# Nanobody mutations against a bacterial hemerythrin-like domain-containing protein

The target is a hemerythrin-like domain-containing protein from bacteria.

Target sequence: MALLNWNDNLSVRIPSIDEQHKVLINMINSLQDAMSSGDSRAVLGDIFDGLLKYTDQHFTYEEALFAEHGYPETEDHTREHKAFVSKVTDLHKQFTGSSNFMIGVDVMKFLTDWLVNHIQGVDAKYSDHLLSKGVR

Starting nanobody, numbered sequentially: QVQLQESGGGLVQAGGSLRLSCAASGYTSSPLMMGWYRQAPGKEREFVAAISLKGITDYADSVKGRFTISRDNAKNTVYLQMNSLKPEDTAVYYCAAVYRENLAEKYWGQGTQVTVSS

The predicted pose of the binder on its target:
């Protein structure tokens, strides 16, 4: 069963960003499915690595929009991105360096909690500004 | 409501053995994963061993070869056979369970004290 499902309450009303958020949700659900199936640590690691790479691309996309359109809260938002990268780097290190597959539970909790809170609490703040600049 | 009940702790001489048990209840499904963590005074809780519903096991390096985890899926119970105990194994041992219904949460027991005297 998917841990996180897309619904319209997660929309930031910008289709390009909504599609990227859907990809992130799908990657988190893929990690959940692999854990539930008892897949190897290598398979879980590959999925986690892919999620990290896509998150970096997503943050780069958002930050480029902030720079192009003068988003007033760019500095605060970038700080949230850096905090995520720091935490997830630490979890990734624990996941790959530990003989402890239960670390995947901590990863799932962090990713699920962070993604929803980030979309609804932080990303939603830029919607009006970027829409006023014509971003789609 | 998920409940985990540990038993089997106690005082033992170095080189001795103990067997811990933990029964899980709360969901009708069996836990996907069950395991043991431990916490010594002044230290963080650390992983000891885990076993999946399919019987895949994982051990901390410090206990490999001395501890054996097993489970009885019919009773939703996990066991930890602890052999060749050292004073360094002294800790409160906590049972943990993970259910498919919520893979983002570990459920914890209240803990059982293991004391290994030198």
């Amino acid at each position: 069963m998917a841990l996180l499902n897309w619904n319209d309450n997660l929309s930031v009303r910008i289709p390009s960003i909504d599609e990227q958020h859907k990809v992130l949700i799908n990657m988190i659900n893929s990690l959940q499915d692999a854990m539930s199936s008892g897949d190897s640590r290598a398979v879980l690691g590959d999925i986690f690595d892919g999620l990290l790479k896509y998150t970096d691309q997503h943050f780069t996309y958002e930050e480029a929009l902030f720079a192009e359109h003068g988003y007033p809260e760019t500095e605060d938002h970038t700080r949230e991105h850096k905090a995520f990268v720091s935490k997830v780097t630490d979890l990734h290190k624990q996941f790959t360096g530990s003989s402890n597959f239960m670390i995947g539970v901590d990863v799932m909790k962090f990713l699920t909690d962070w993604l929803v809170n980030h979309i609804q609490g932080v990303d939603a703040k830029y919607s009006d500004h970027l829409l006023s600049k014509g971003v789609r | 409501q998920v409940q985990l009940q540990e038993s089997g702790g106690g005082l033992v001489q170095a080189g001795g053995s103990l067997r811990l048990s933990c029964a899980a209840s709360g969901y009708t499904s069996s836990p996907l994963m069950m395991g043991w963590y431990r916490q010594a005074p002044g230290k963080e809780r650390e992983f000891v061993a885990a076993i999946s519903l399919k019987g895949i096991t994982d051990y901390a390096d410090s206990v490999k070869g001395r501890f054996t985890i097993s489970r009885d899926n019919a009773k939703n119970t996990v066991y930890l056979q602890m052999n060749s105990l050292k004073p360094e194994d002294t800790a409160v041992y906590y049972c943990a369970a993970v259910y498919r219904e919520n893979l983002a949460e570990k459920y914890w027991g209240q803990g059982t004290q293991v004391t290994v005297s030198s």

All structures and outcomes here are model predictions, untested by experiment.

## R100I

The binder's R100, in CDR3, only grazes the target's S36. With isoleucine there, the mutant ranks far lower than the starting design, which remains the running best. The model cannot place it on the target with confidence. So faint a contact does not explain the loss, though arginine may help shape the CDR3 loop.

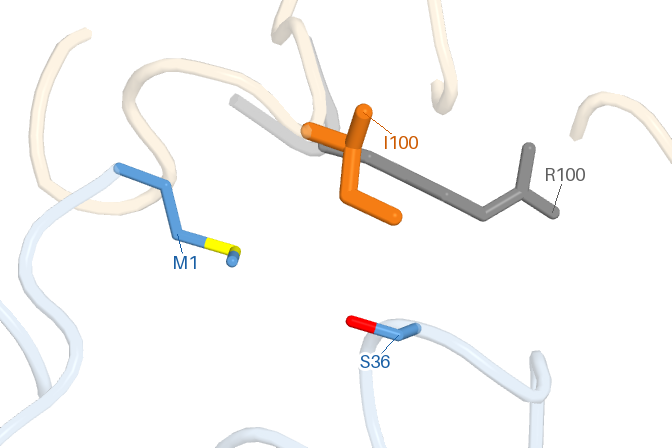
R100I near the target's M1 and S36, with the old side chain in gray, the new one in orange and target residues in blue. In every panel, a dashed line is a polar contact in that particular model; the discussion ignores those that don't recur across predictions.

## A104F

A104, also in the binder's CDR3, rests against the target's K109. The phenylalanine mutant is a poorer predicted binder and is dropped. Its ring reaches target residues M108, K109 and T112, and the binder's R100 settles against S36. More contact is not necessarily better: the ring may be too bulky to sit comfortably against this helix.

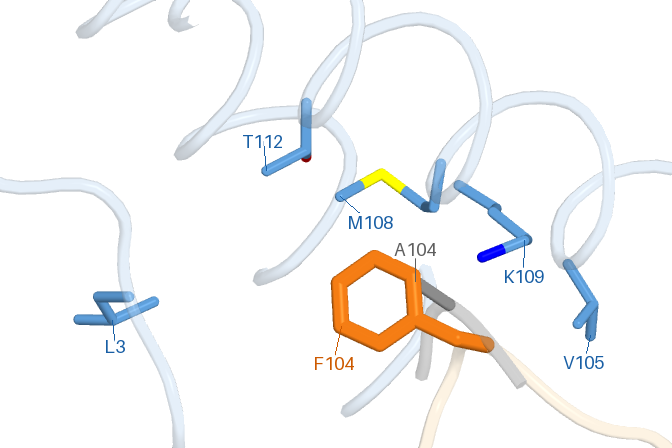
A104F among the target's L3, V105, M108, K109 and T112.

## G35D

The binder's G35, in CDR1, lies at the edge of contact with the target's M102. Aspartate brings a large predicted loss, so glycine stays. No reliable binding arrangement emerges. A plausible reason is that the mutation forces a charged group into a tight space beside a nonpolar methionine.

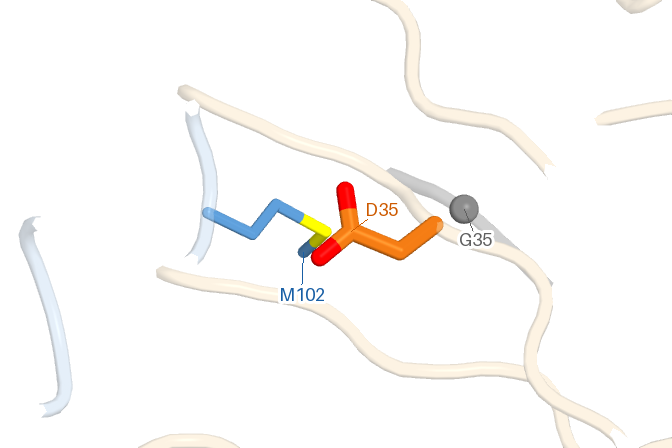
G35D, laid onto the earlier design's pose, beside the target's M102.

## S52N

In CDR2, the binder's S52 just brushes the target's F101. The asparagine mutant is more likely to bind, by the model, and becomes the running best.

N52 lies against F101 and hydrogen-bonds to the backbone of the target's G38. Elsewhere, the binder's L103 gains contact with target M35, while its Y37 loses contact with target M102. The longer side chain probably helps by reaching a loop backbone that serine cannot.

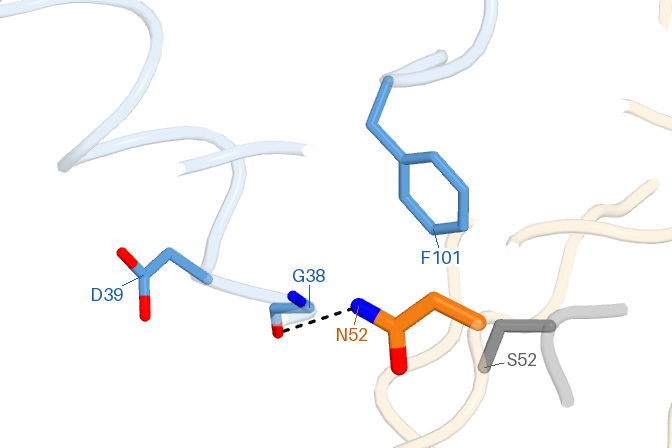
S52N with the target's G38, D39 and F101.

## A104V

On the S52N design, the binder's A104 still leans on the target's K109. Valine leaves the ranking about the same and is not kept. It touches the target's M108 as well as K109. Together with the phenylalanine result, this suggests that the position tolerates a little extra bulk without profiting from it.

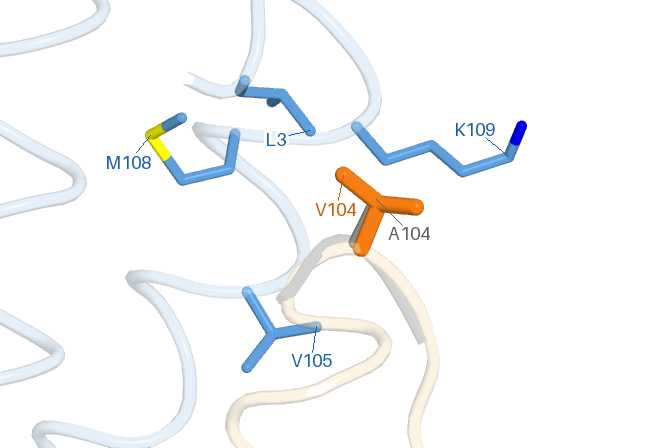
A104V near the target's L3, V105, M108 and K109.

## Y59M

The binder's Y59, in CDR2, makes only marginal contact with the target's S99. The methionine mutant performs on a par with the running best in silico, and tyrosine stays. M59 is just as peripheral, so probably neither side chain contributes much to the interface.

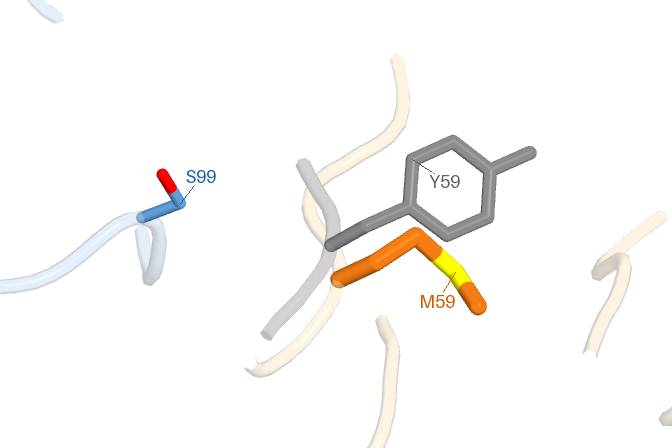
Y59M beside the target's S99.

## M33Y

M33, in the binder's CDR1, nestles against the target's M35, F101 and M102. Tyrosine produces no clear predicted gain or loss and is not carried forward. It keeps those contacts and adds the target's V105. This nonpolar patch seems equally suited to a flexible methionine and an aromatic ring.

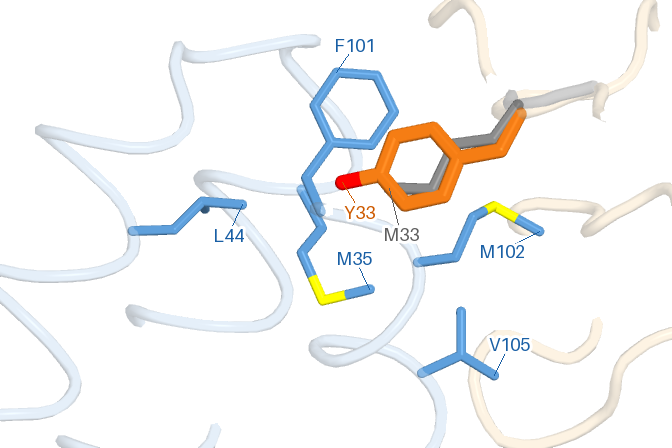
M33Y among the target's M35, L44, F101, M102 and V105.

## E105Y

The binder's E105, in CDR3, forms a salt bridge with the target's K109. With tyrosine, the design ranks about level, and the running best is unchanged. The bridge disappears, and Y105 only skims the target's V105. The charge pair thus appears dispensable, perhaps because water competes well for such groups at the rim of an interface.

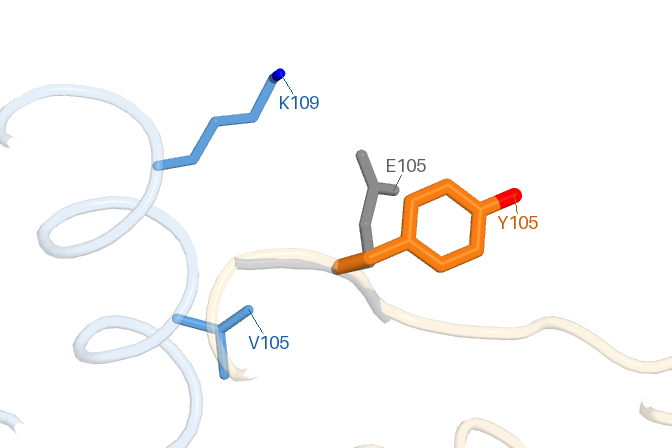
E105Y with the target's V105 and K109.

## D58N

In the running best, D58 of CDR2 forms a salt bridge with the target's R41. It also lies along target residues S99, N100 and F101, hydrogen-bonding to the backbone of N100 and F101. The asparagine mutant underperforms in silico and is set aside.

N58 stays against the same loop, now bonding to the backbone of S99 and F101, but the bridge to R41 is gone. The binder's Y59 gains a backbone hydrogen bond to S99, and its V98 loses contact with target M102. Since asparagine nearly matches aspartate in shape, the negative charge probably matters.

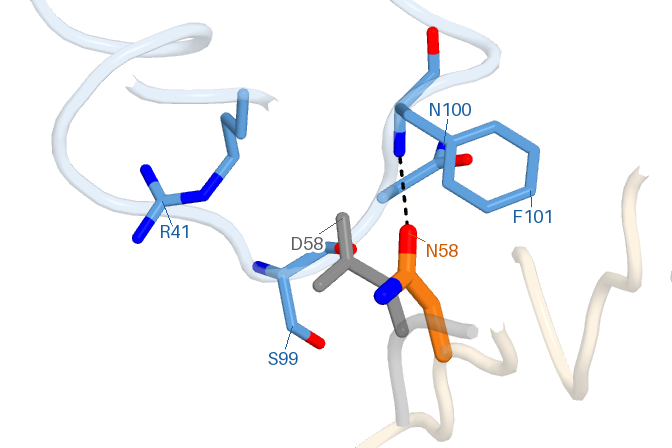
D58N with the target's R41, S99, N100 and F101.

## L32N

The binder's L32, in CDR1, sits against the target's S36. Asparagine gives a predicted gain, and the design carrying both S52N and L32N becomes the running best.

N32 hydrogen-bonds to the backbone of the target's M35 and S36, and the binder's L103 picks up contact with S36. These target residues lie near the end of a helix, where backbone carbonyls often lack partners. An amide can donate hydrogen bonds to such groups and leucine cannot, which likely explains the gain.

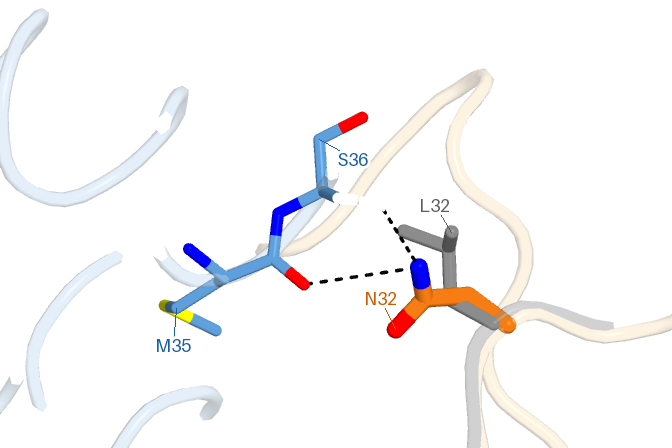
L32N beside the target's M35 and S36.

## D58R

The binder's D58 still pairs with the target's R41 and bonds to the backbone of N100 and F101. Arginine makes the design less likely to bind, by the model, and is not adopted.

R58 touches the target's S99 and F101 but keeps neither the salt bridge nor the backbone bonds. The binder's Y37 gains a hydrogen bond to target N100, while its M33, N52 and K64 lose their links to target M35, G38 and S99, respectively. A long, positive side chain near R41 probably unsettles the surrounding interface.

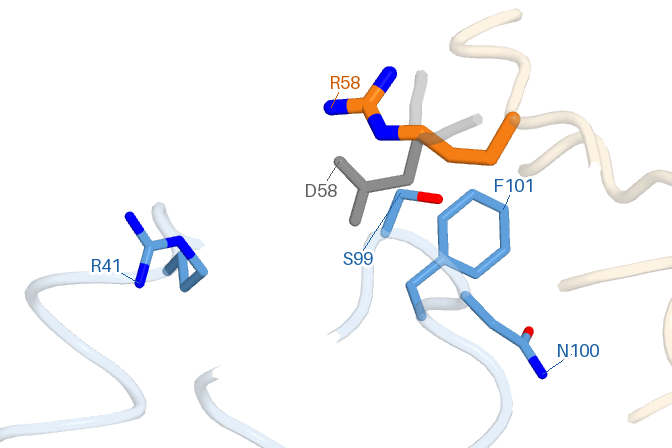
D58R with the target's R41, S99, N100 and F101.

## T57V

T57, in the binder's CDR2, is scarcely in contact with the target's F101. The ranking holds roughly steady with valine, so threonine remains. V57 makes the same glancing contact. Swapping a hydroxyl for a methyl group preserves the shape, and the target appears indifferent to the change in polarity.

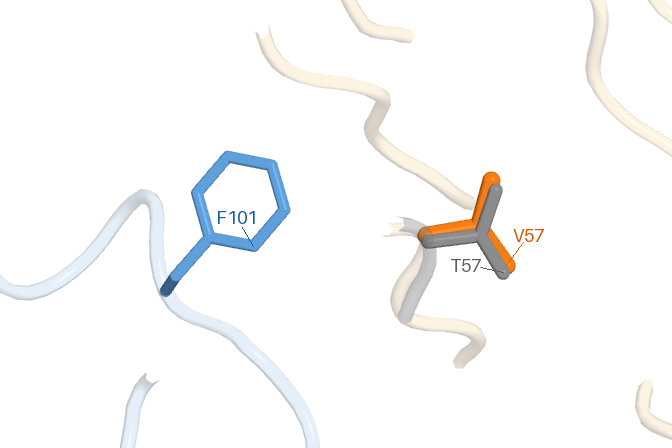
T57V near the target's F101.

## D58Y

Here tyrosine replaces the binder's D58, the partner of the target's R41 and of the S99 to F101 loop. The mutant is a much poorer predicted binder and is discarded.

Y58 retains only contact with F101. The binder's M33 loses target M35, its A50 loses F101, and its N52 loses the bond to G38. Like asparagine and arginine, tyrosine lacks the negative charge, and its rigid ring may also pry neighboring contacts apart.

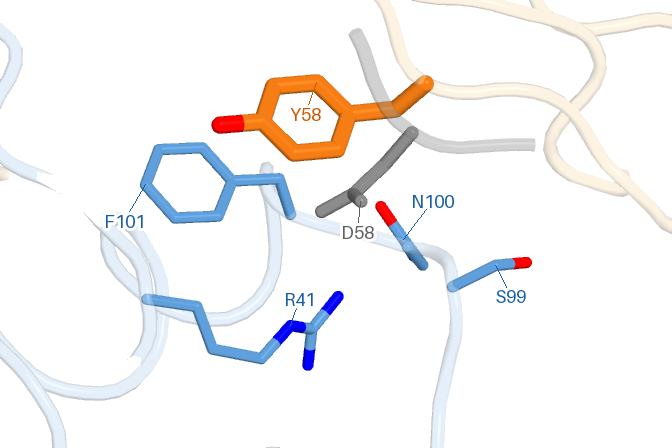
D58Y with the target's R41, S99, N100 and F101.

## N32H

The binder's N32 hydrogen-bonds to the backbone of the target's M35 and S36. Histidine ranks lower, leaving the running best as it is.

H32 keeps the bond to M35 but merely rests against S36. The binder's D58 gains a hydrogen bond to target S99 and loses its bridge to R41, while binder residues N52 and K64 lose their bonds to G38 and S99. Histidine can donate a hydrogen bond, but its ring seems to match this backbone less well than an amide does.

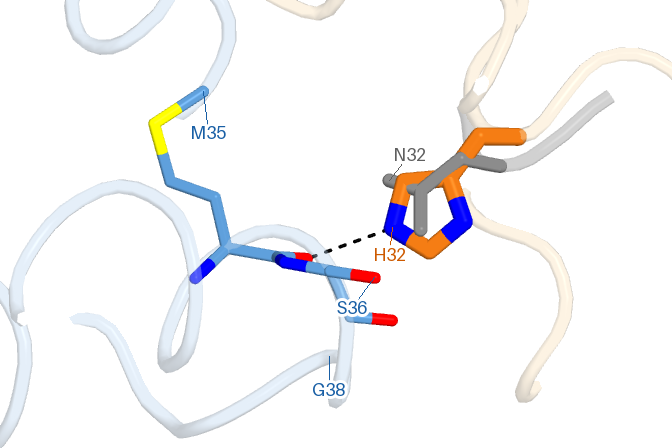
N32H with the target's M35, S36 and G38.

## N32D

Aspartate now takes the place of the binder's N32, which bonds to the target backbone at M35 and S36. The mutant underperforms by a wide margin in silico, and asparagine stays.

D32 makes neither bond and hardly reaches S36. The binder's E105 regains a salt bridge with target K109, but N52 and K54 lose contacts with target G38, and D58 loses R41. A charged aspartate cannot donate hydrogen bonds and would likely be repelled by carbonyl oxygens at a helix end.

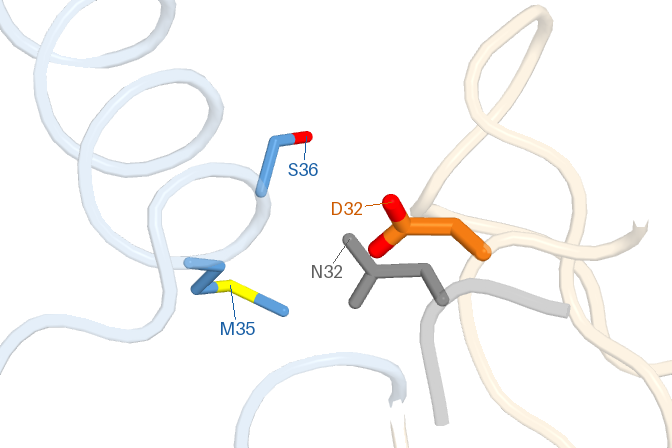
N32D beside the target's M35 and S36.

## The best design

The best design carries S52N and L32N. It ranks far higher than the starting nanobody, and its predicted interface is moderately confident.

Final sequence: QVQLQESGGGLVQAGGSLRLSCAASGYTSSPNMMGWYRQAPGKEREFVAAINLKGITDYADSVKGRFTISRDNAKNTVYLQMNSLKPEDTAVYYCAAVYRENLAEKYWGQGTQVTVSS

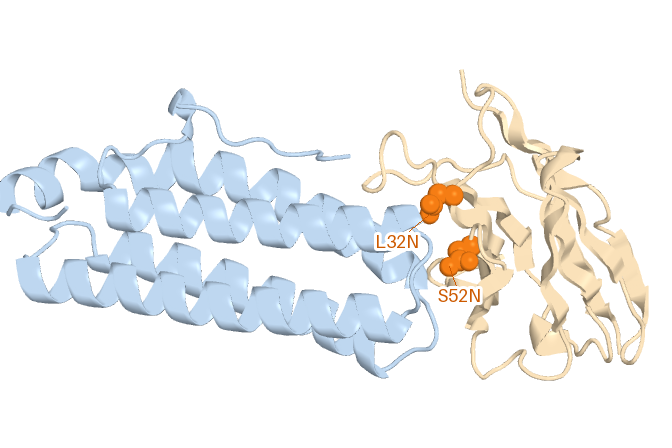
The whole final complex, with the target in pale blue, the binder in pale orange and the side chains that differ from the start as orange spheres.

## What this target wants from a binder

The predictions favor compact polar side chains that reach the target's backbone. Asparagine suits binder position 32, facing target M35 and S36, and position 52, facing G38. Position 58 favors aspartate, which both pairs with target R41 and bonds to the backbone of N100 and F101.

The modelled nonpolar core centers on the target's F101, M102 and V105, covered by the binder's M33, A50 and V98. Tyrosine serves about as well at 33. The binder's K54 and K106 add salt bridges to target D39 and D106, although no mutant tests them. The substitutions tried at binder positions 57, 59 and 105 make little difference.

The predictions favor keeping the binder's G35 and R100 and a small side chain at 104. They argue against aspartate at 32 or 35, histidine at 32, isoleucine at 100, phenylalanine at 104, and giving up the negative charge at 58.